The target is the FAD assembly factor SdhE from an alphaproteobacterium, and the binder is a nanobody; each chain is numbered sequentially from its first residue.

Target sequence: MTDLTPLTEIETLKKAIRYRAEHRGTKEADWLIGGFIRSHISDFSNEEIHHLKSLVDLDDESFFKQVDSPQKPYLMLIQLFKTYKDSL

Starting nanobody, the first baseline: QVQLVETGGGLVQAGGSLRLSCAASGSVSRILKVGWFRQAPGKEREFVATINGFFGSTYYADSVKGRFTISRDNGKNMVYLQMHSLKPEDTAIYYCAARLVGFTGSPDAYGYWGQGTQVTVSS

The two are predicted to dock like this:
């Protein structure tokens, strides 16, 4: 079953995700996480956008703990992020 | 560096079925999406279907919904396009294409393309 979240709400979430990813508080995190989101925000389904929102809302310490020890629902998001990081 | 090879094209009567295969090699762990596109003589290449390699989500052009199914074989680096209820207007060269993680082009652009396989549907 596809996520039925209204399109205007999804676009609002995408904007919030982009802003949070690009404003982490260090140049390194802004570049890495912001770059990931900028490159791939259009490649996520509505369900994935909801999970992505909760992932990027984590502070940097918590975010990188997920990178080191990924948990549901972030397993595939973290795999994608690590693949992105390795492509740089 | 990804290389893609399509197989399975051929001649089939209207109403028939065909399965196309796309074999990927090279940096296959970096493939984000694989798409099928087709181009009929004298027409622009058009989108057919896509599958996301990380999340498994699929999308179809309206003209093929309900008749075509895109799928992948975990671990074999194969993507398939199962075509049913074929019509003469499905006649085209079919291409598979890959979009890699980290690709900076347009969101709907694919950086790597196969050489294509001909599908001909006779009436």
């Amino acid at each position: 079953m596809t996520d039925l979240t209204p399109l205007t709400e999804i676009e609002t979430l995408k904007k919030a995700i982009r802003y949070r990813a690009e404003h982490r508080g260090t140049k390194e995190a802004d570049w890495l996480i912001g770059g990931f989101i900028r490159s791939h925000i259009s490649d996520f389904s509505n369900e994935e956008i909801h999970h992505l929102k909760s992932l990027v809302d984590l502070d940097d310490e918590s975010f990188f703990k997920q990178v080191d020890s990924p948990q549901k629902p972030y397993l595939m998001l973290i795999q994608l992020f690590k693949t992105y990081k390795d492509s740089l | 560096q990804v290389q893609l090879v399509e197989t399975g094209g051929g001649l089939v009567q209207a109403g028939g079925s065909l399965r196309l295969s796309c074999a990927a090699s090279g940096s296959v762990s970096r493939i984000l999406k694989v798409g099928w596109f087709r181009q009929a003589p004298g027409k622009e290449r058009e989108f057919v279907a896509t599958i996301n390699g990380f999340f498994g989500s699929t999308y179809y052009a309206d003209s093929v919904k309900g008749r075509f199914t895109i799928s992948r074989d975990n671990g074999k680096n194969m993507v398939y396009l199962q075509m049913h209820s074929l019509k003469p207007e499905d006649t085209a060269i079919y291409y598979c294409a890959a979009r890699l993680v980290g690709f900076t082009g347009s969101p709907d652009a694919y950086g790597y393309w196969g050489q294509g396989t001909q599908v001909t549907v006779s009436s």

The structures and the effects on binding described here are all computed, plausible estimates from a structure prediction model rather than laboratory measurements.

The first step makes two substitutions together, Leu32 to Tyr in CDR1 and Phe54 to Val in CDR2. In the baseline, Leu32 packs against the target's Asp43 and Leu80, while Phe54 lies against its Gln79, Leu80 and Thr83. The predicted effect is strongly negative, and the starting design remains the baseline. The model no longer settles on a reliable placement for the nanobody, so there are no new contacts to interpret. Tyr is bulkier and more polar than Leu, and Val fills less space than Phe; either change could be responsible, and this pair cannot say which.

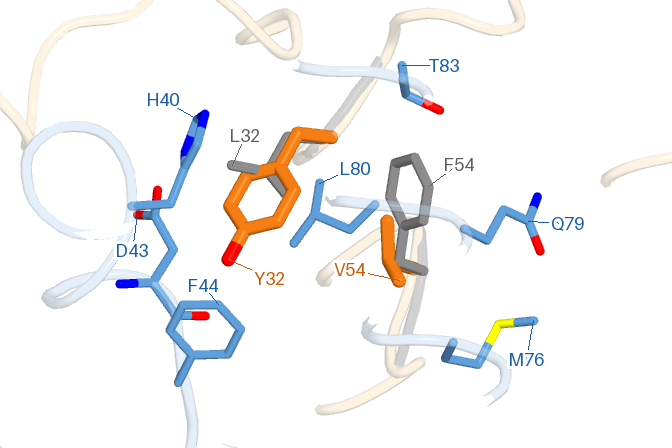
Leu32 to Tyr and Phe54 to Val, laid onto the earlier design's pose, with old side chains gray, new ones orange and target residues blue, including Asp43, Gln79, Leu80 and Thr83. Each close-up shows one of several predicted models, with close polar atoms joined by dashes; the discussion ignores those that don't recur across predictions.

The next step is a single substitution in CDR2, Phe55 to Lys. Phe55 sits among the target's Phe44, Glu48, Met76, Leu77 and Leu80, a largely greasy patch with one acid at its edge. By the model, the variant is far less likely to bind, and the baseline stands. Again the predicted placement is lost. The likely reason is that a charged side chain is a poor substitute for an aromatic ring among so many nonpolar neighbors, and the nearby Glu48 evidently does not make up for it.

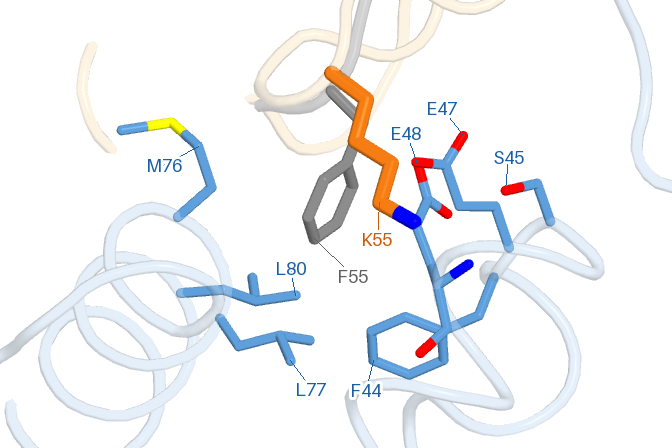
Phe55 to Lys, laid onto the earlier design's pose, near target residues Phe44, Glu48, Met76, Leu77 and Leu80.

Also in CDR2, Tyr59 to Leu alters a residue at the margin, where Tyr59 has only slight contact with the target's Ser45. The predicted effect is neutral, and the substitution is not carried forward. Leu59 makes no lasting contact with the target. The simplest inference is that a side chain contributing so little can be exchanged at little cost.

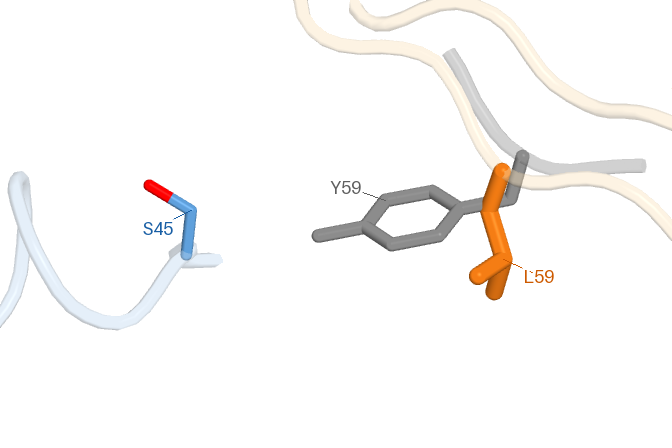
Tyr59 to Leu, near target residue Ser45.

Attention moves to CDR3 with Gly102 to Ser. Gly102 has no side chain to offer; its contribution is a hydrogen bond from its own backbone to the target's His40. The predicted effect is strongly negative, so Gly102 stays. The model finds no dependable placement for the variant. Ser adds only a small side chain, which suggests that there is little spare room here, though without a trustworthy pose this remains a tentative reading.

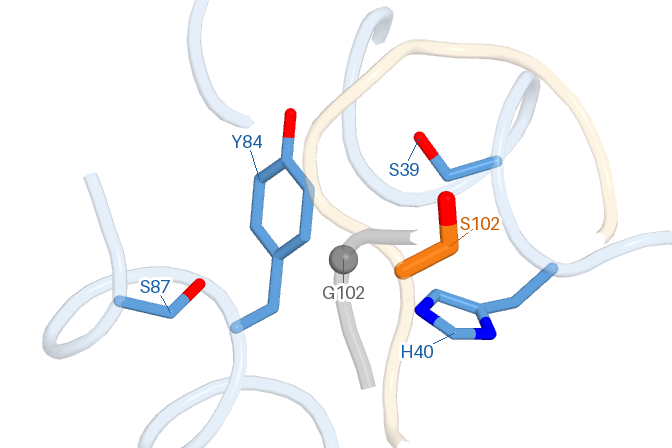
Gly102 to Ser, near target residues Ser39, His40, Tyr84 and Ser87.

Phe54 to Leu now tests position 54 alone, with Leu32 left in place. As before, Phe54 covers the target's Gln79, Leu80 and Thr83. The variant is far less likely to bind, by the model, and the baseline is unchanged. Its placement, too, becomes unreliable. Leu is still nonpolar, so greasiness alone does not seem to be enough; the size and flat aromatic face of Phe probably matter. The result also shows that a change at position 54 can be damaging by itself, although it does not clear Tyr32 of blame in the earlier pair.

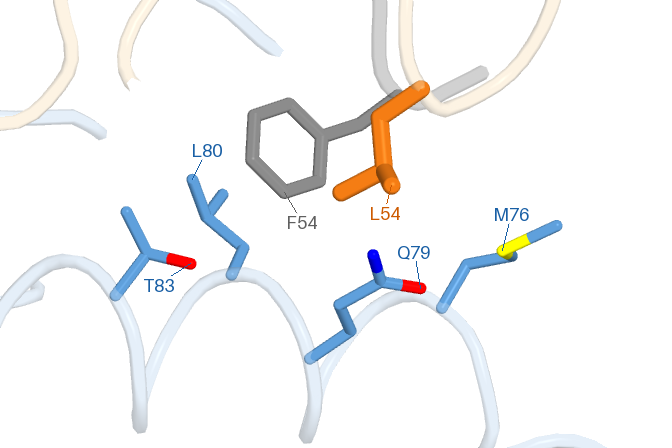
Phe54 to Leu, near target residues Met76, Gln79, Leu80 and Thr83.

The following step is Phe103 to Pro in CDR3. Despite its size, Phe103 makes only marginal contact with the target's Ser39. The predicted effect is positive, and Pro103 enters the baseline. The new residue packs against the target's Tyr84 and Leu88, and elsewhere the binder's Phe54 picks up a contact with Met76. A compact nonpolar residue appears to use this spot better than a large ring that finds little to rest on.

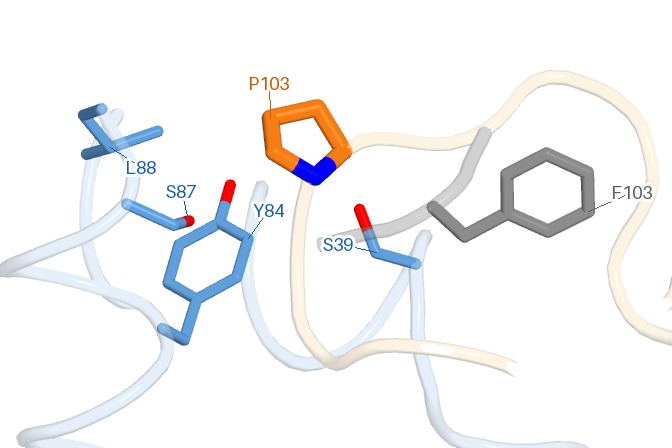
Phe103 to Pro, with the old binder laid onto the new pose, near target residues Ser39, Tyr84, Ser87 and Leu88.

Two CDR3 substitutions come next as a pair, Arg99 to Lys and Asp108 to Lys. Arg99 forms a salt bridge with the target's Asp43 and its side chain hydrogen-bonds to the backbone of Ser39. Asp108 lies close to Asp43, a negative charge near another. Together the changes make binding more likely, by the model, and both are carried forward. Lys99 keeps the salt bridge but not the hydrogen bond to Ser39, while Lys108 only grazes Ser42. Elsewhere, the binder's Ser57 gains a hydrogen bond to Glu48 and Phe54 gives up Met76. Relief of the repulsion between the two acids is a plausible reason, but the pair does not separate the two contributions.

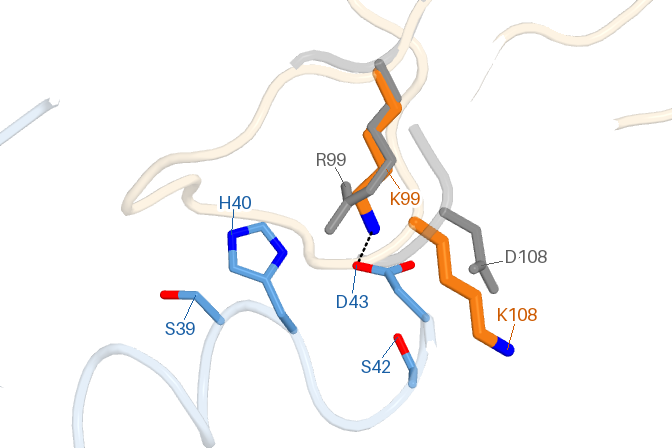
Arg99 to Lys and Asp108 to Lys, near target residues Ser39, His40, Ser42 and Asp43.

With Pro103 now in the baseline, Pro103 to Leu asks whether another nonpolar residue can cover the target's Tyr84 and Leu88. The predicted effect is negative, and Pro103 is retained. Yet Leu103 packs on the same two residues, so the listed contacts do not explain the loss.

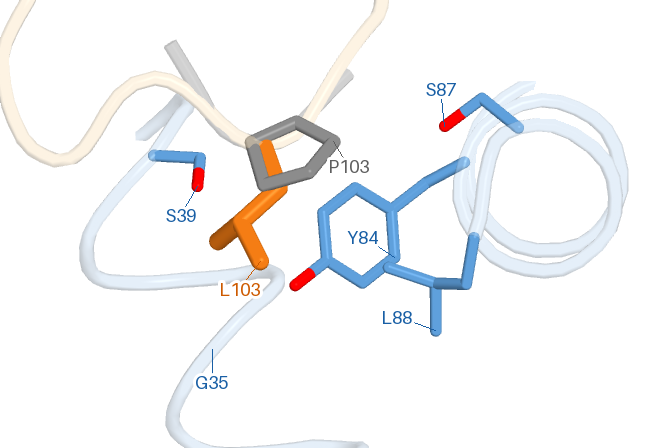
Pro103 to Leu, near target residues Ser39, Tyr84, Ser87 and Leu88.

Lys99 to Tyr then replaces the positive charge that pairs with the target's Asp43. The variant is far less likely to bind, by the model, and Lys99 stays. No reliable placement remains. Arg and Lys both hold a salt bridge here, whereas Tyr cannot supply the positive charge; losing that partner for Asp43 is the likeliest cause.

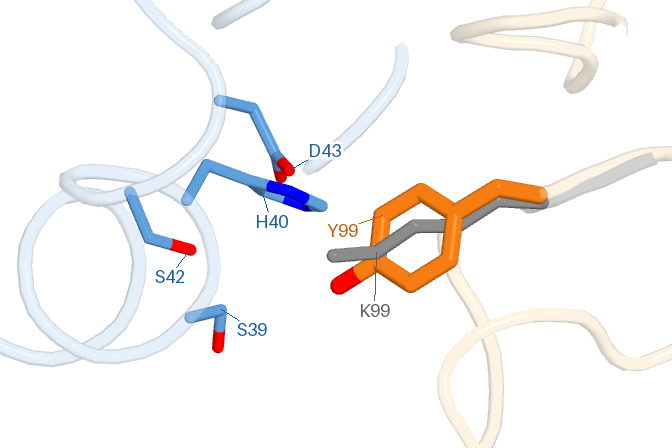
Lys99 to Tyr, laid onto the earlier design's pose, near target residues Ser39, His40, Ser42 and Asp43.

Position 102 returns with Gly102 to Gln, which puts a longer, polar side chain on the residue whose backbone bonds to His40. The predicted effect is negative, and the baseline keeps Gly. The backbone hydrogen bond to His40 survives, and the binder's Thr104 even gains one from its own backbone to Ser39. What is lost must therefore lie outside these contacts; the added bulk is a reasonable suspect.

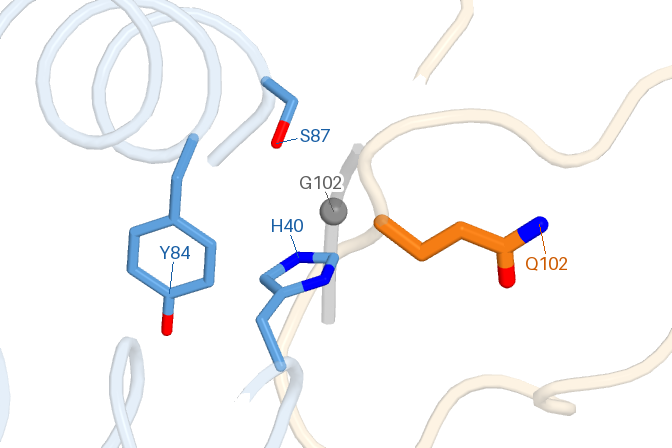
Gly102 to Gln, near target residues His40, Tyr84 and Ser87.

Pro103 to Phe puts the original aromatic residue back at position 103, now beside Lys99 and Lys108. Pro103 is the residue resting on Tyr84 and Leu88. Binding becomes less likely, by the model, so Pro103 is kept. Phe103 loses both of those contacts and only skims Ser39 and His40. As in the starting design, the large ring seems to find no good surface here.

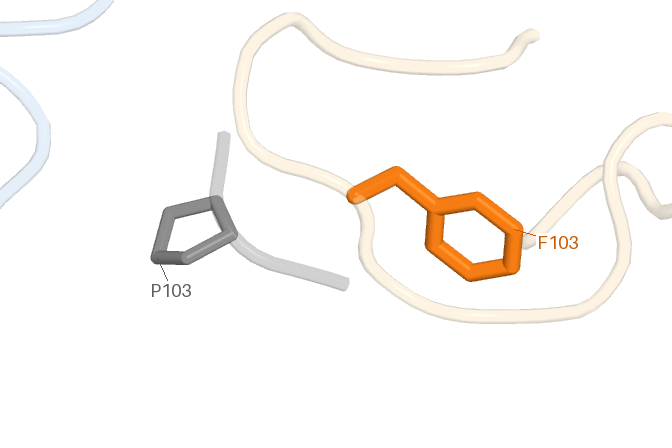
Pro103 to Phe, with the old binder laid onto the new pose and no target residue close enough to be drawn.

Pro103 to Thr tries a small side chain that carries a hydroxyl group. The same packing on Tyr84 and Leu88 is at stake. The predicted effect is negative, and the baseline does not change. Thr103 holds no steady contact with the target; being more polar than Pro, it probably gains less from these two largely nonpolar neighbors.

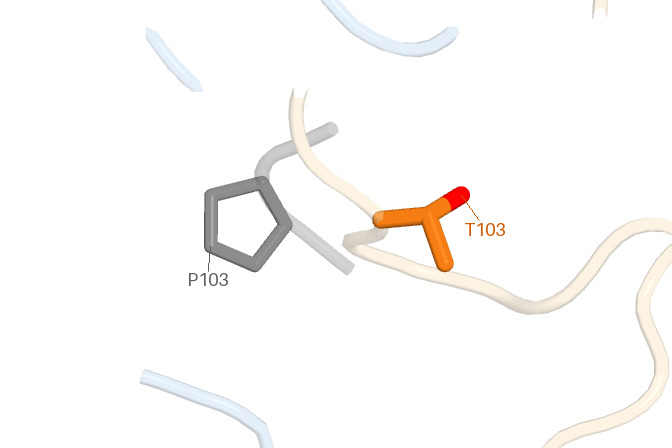
Pro103 to Thr, with the old binder laid onto the new pose and no target residue close enough to be drawn.

Lys108 to His revisits one half of the earlier CDR3 pair, at a residue that lightly touches the target's Ser42. The predicted effect is negligible, and Lys108 remains. His108 touches Ser42 just as lightly. Neither side chain is acidic, so the result is consistent with the idea that avoiding a negative charge near Asp43 matters more than which replacement is used.

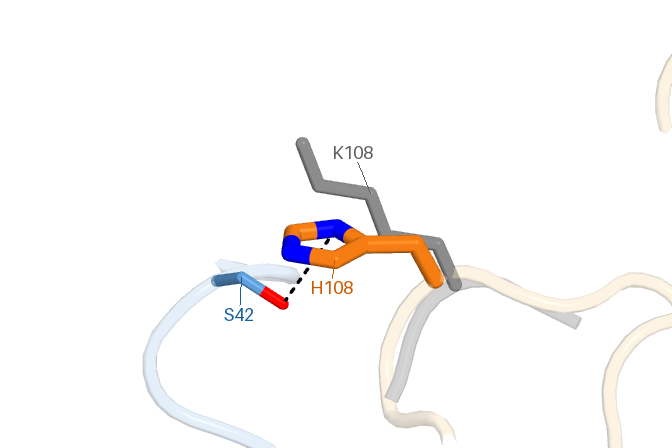
Lys108 to His, near target residue Ser42.

In CDR1, Leu32 to Met exchanges one nonpolar side chain for a more flexible one. Leu32 packs on the target's His40, Asp43 and Leu80. The predicted effect is positive, and Met32 joins the baseline. Met32 touches the same three residues, but there are gains elsewhere: Phe54 again reaches Met76, the Lys99 side chain hydrogen-bonds to the backbone of Ser39, and the Thr104 backbone bonds to Ser39 as well. Met's flexibility may let the neighboring loops settle more closely, though the contacts show only that these gains accompany the change.

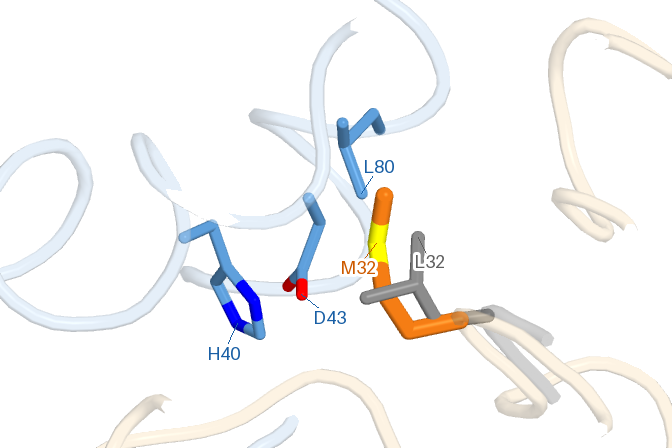
Leu32 to Met, near target residues His40, Asp43 and Leu80.

Gly102 to Lys places a long, charged side chain where the backbone bonds to His40. The variant is far less likely to bind, by the model, and Gly102 stays. The bond to His40 persists and the binder's Arg30 gains one to Ser87, but Lys99 and Thr104 lose their hydrogen bonds to Ser39, and Pro103 loses Tyr84. Side-chain bulk at position 102 probably disturbs the surrounding loop, a reading that also fits Ser and Gln.

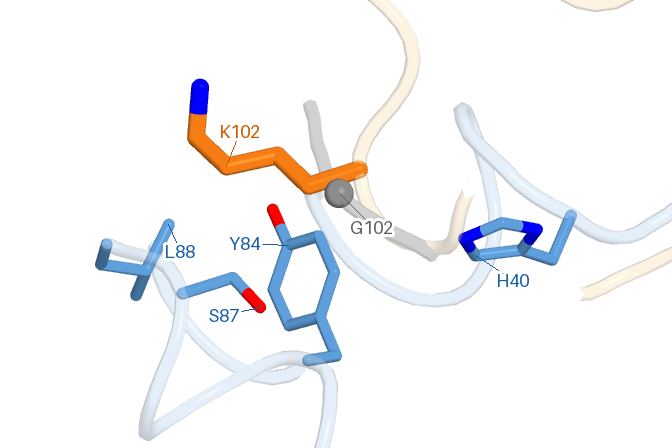
Gly102 to Lys, near target residues His40, Tyr84, Ser87 and Leu88.

Ser57 to Thr, in CDR2, adds a methyl group to a residue that hydrogen-bonds to the target's Glu48. The predicted effect is flat, and Ser57 is kept. Thr57 preserves that bond and also packs on Ser45. Both residues carry the hydroxyl group, which probably explains why they are interchangeable; the extra packing brings no visible benefit.

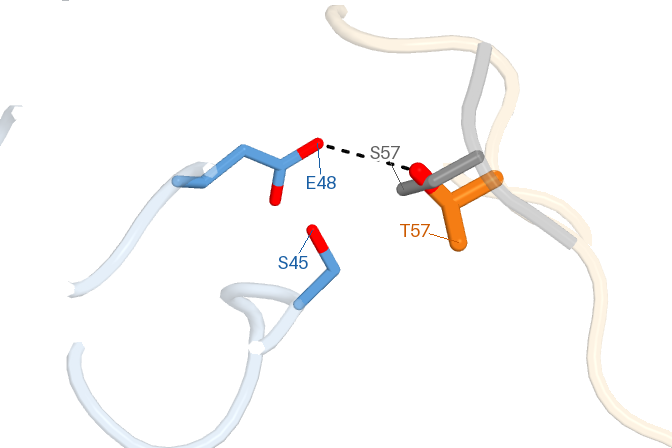
Ser57 to Thr, near target residues Ser45 and Glu48.

Val101 to Ile enlarges a nonpolar CDR3 residue that packs on the target's Leu80, Thr83 and Tyr84. The predicted effect is negative, and Val101 remains. Ile101 touches the same three residues, but Phe54 loses Thr83 and Ser57 loses its bond to Glu48. The slightly larger side chain may shift the fit enough to weaken CDR2's hold.

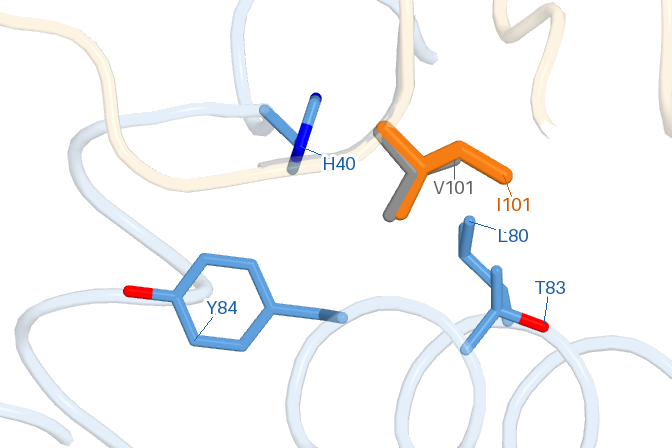
Val101 to Ile, near target residues His40, Leu80, Thr83 and Tyr84.

The best design overall is therefore the baseline that carries Met32, Lys99, Pro103 and Lys108, and it is predicted to bind far better than the starting nanobody.

Final nanobody: QVQLVETGGGLVQAGGSLRLSCAASGSVSRIMKVGWFRQAPGKEREFVATINGFFGSTYYADSVKGRFTISRDNGKNMVYLQMHSLKPEDTAIYYCAAKLVGPTGSPKAYGYWGQGTQVTVSS

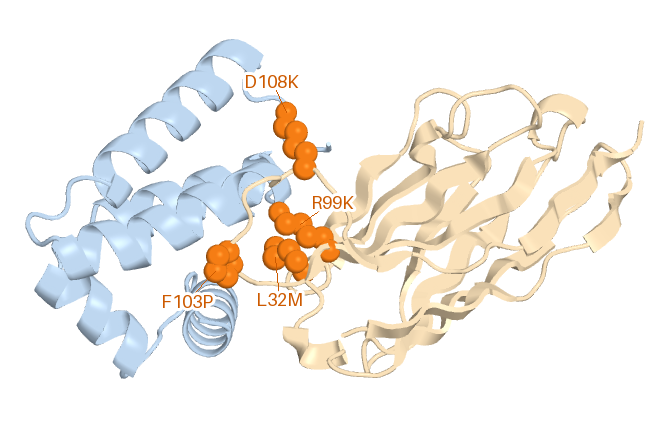
The whole final complex, with the target pale blue, the binder pale orange and the side chains that differ from the start shown as orange spheres.

For this target, the predictions favor a binder that combines a greasy center with well-placed positive charge. Phe54 and Phe55 cover the nonpolar surface around Met76, Leu77 and Leu80; Val (tested only in a pair) and Leu do poorly at 54, as does Lys at 55, so both positions are best kept as Phe. Position 32 wants a flexible nonpolar side chain, with Met ahead of Leu and Tyr doubtful. Val101 suits its site better than the larger Ile.

Asp43 calls for positive charge. Lys33 and residue 99 both form salt bridges with it, and Tyr at 99 fares badly; whether Lys beats Arg there is unsettled, because they were exchanged alongside position 108. At 108, Lys and His do equally well, and an acid is probably best avoided.

Gly102 should stay Gly, since every side chain tried there lowers predicted binding even when the backbone bond to His40 survives. Pro is the best choice tested at 103, ahead of Phe, Leu and Thr, though contacts alone do not fully explain why. A small hydroxyl residue at 57 serves Glu48, and position 59 has room for change.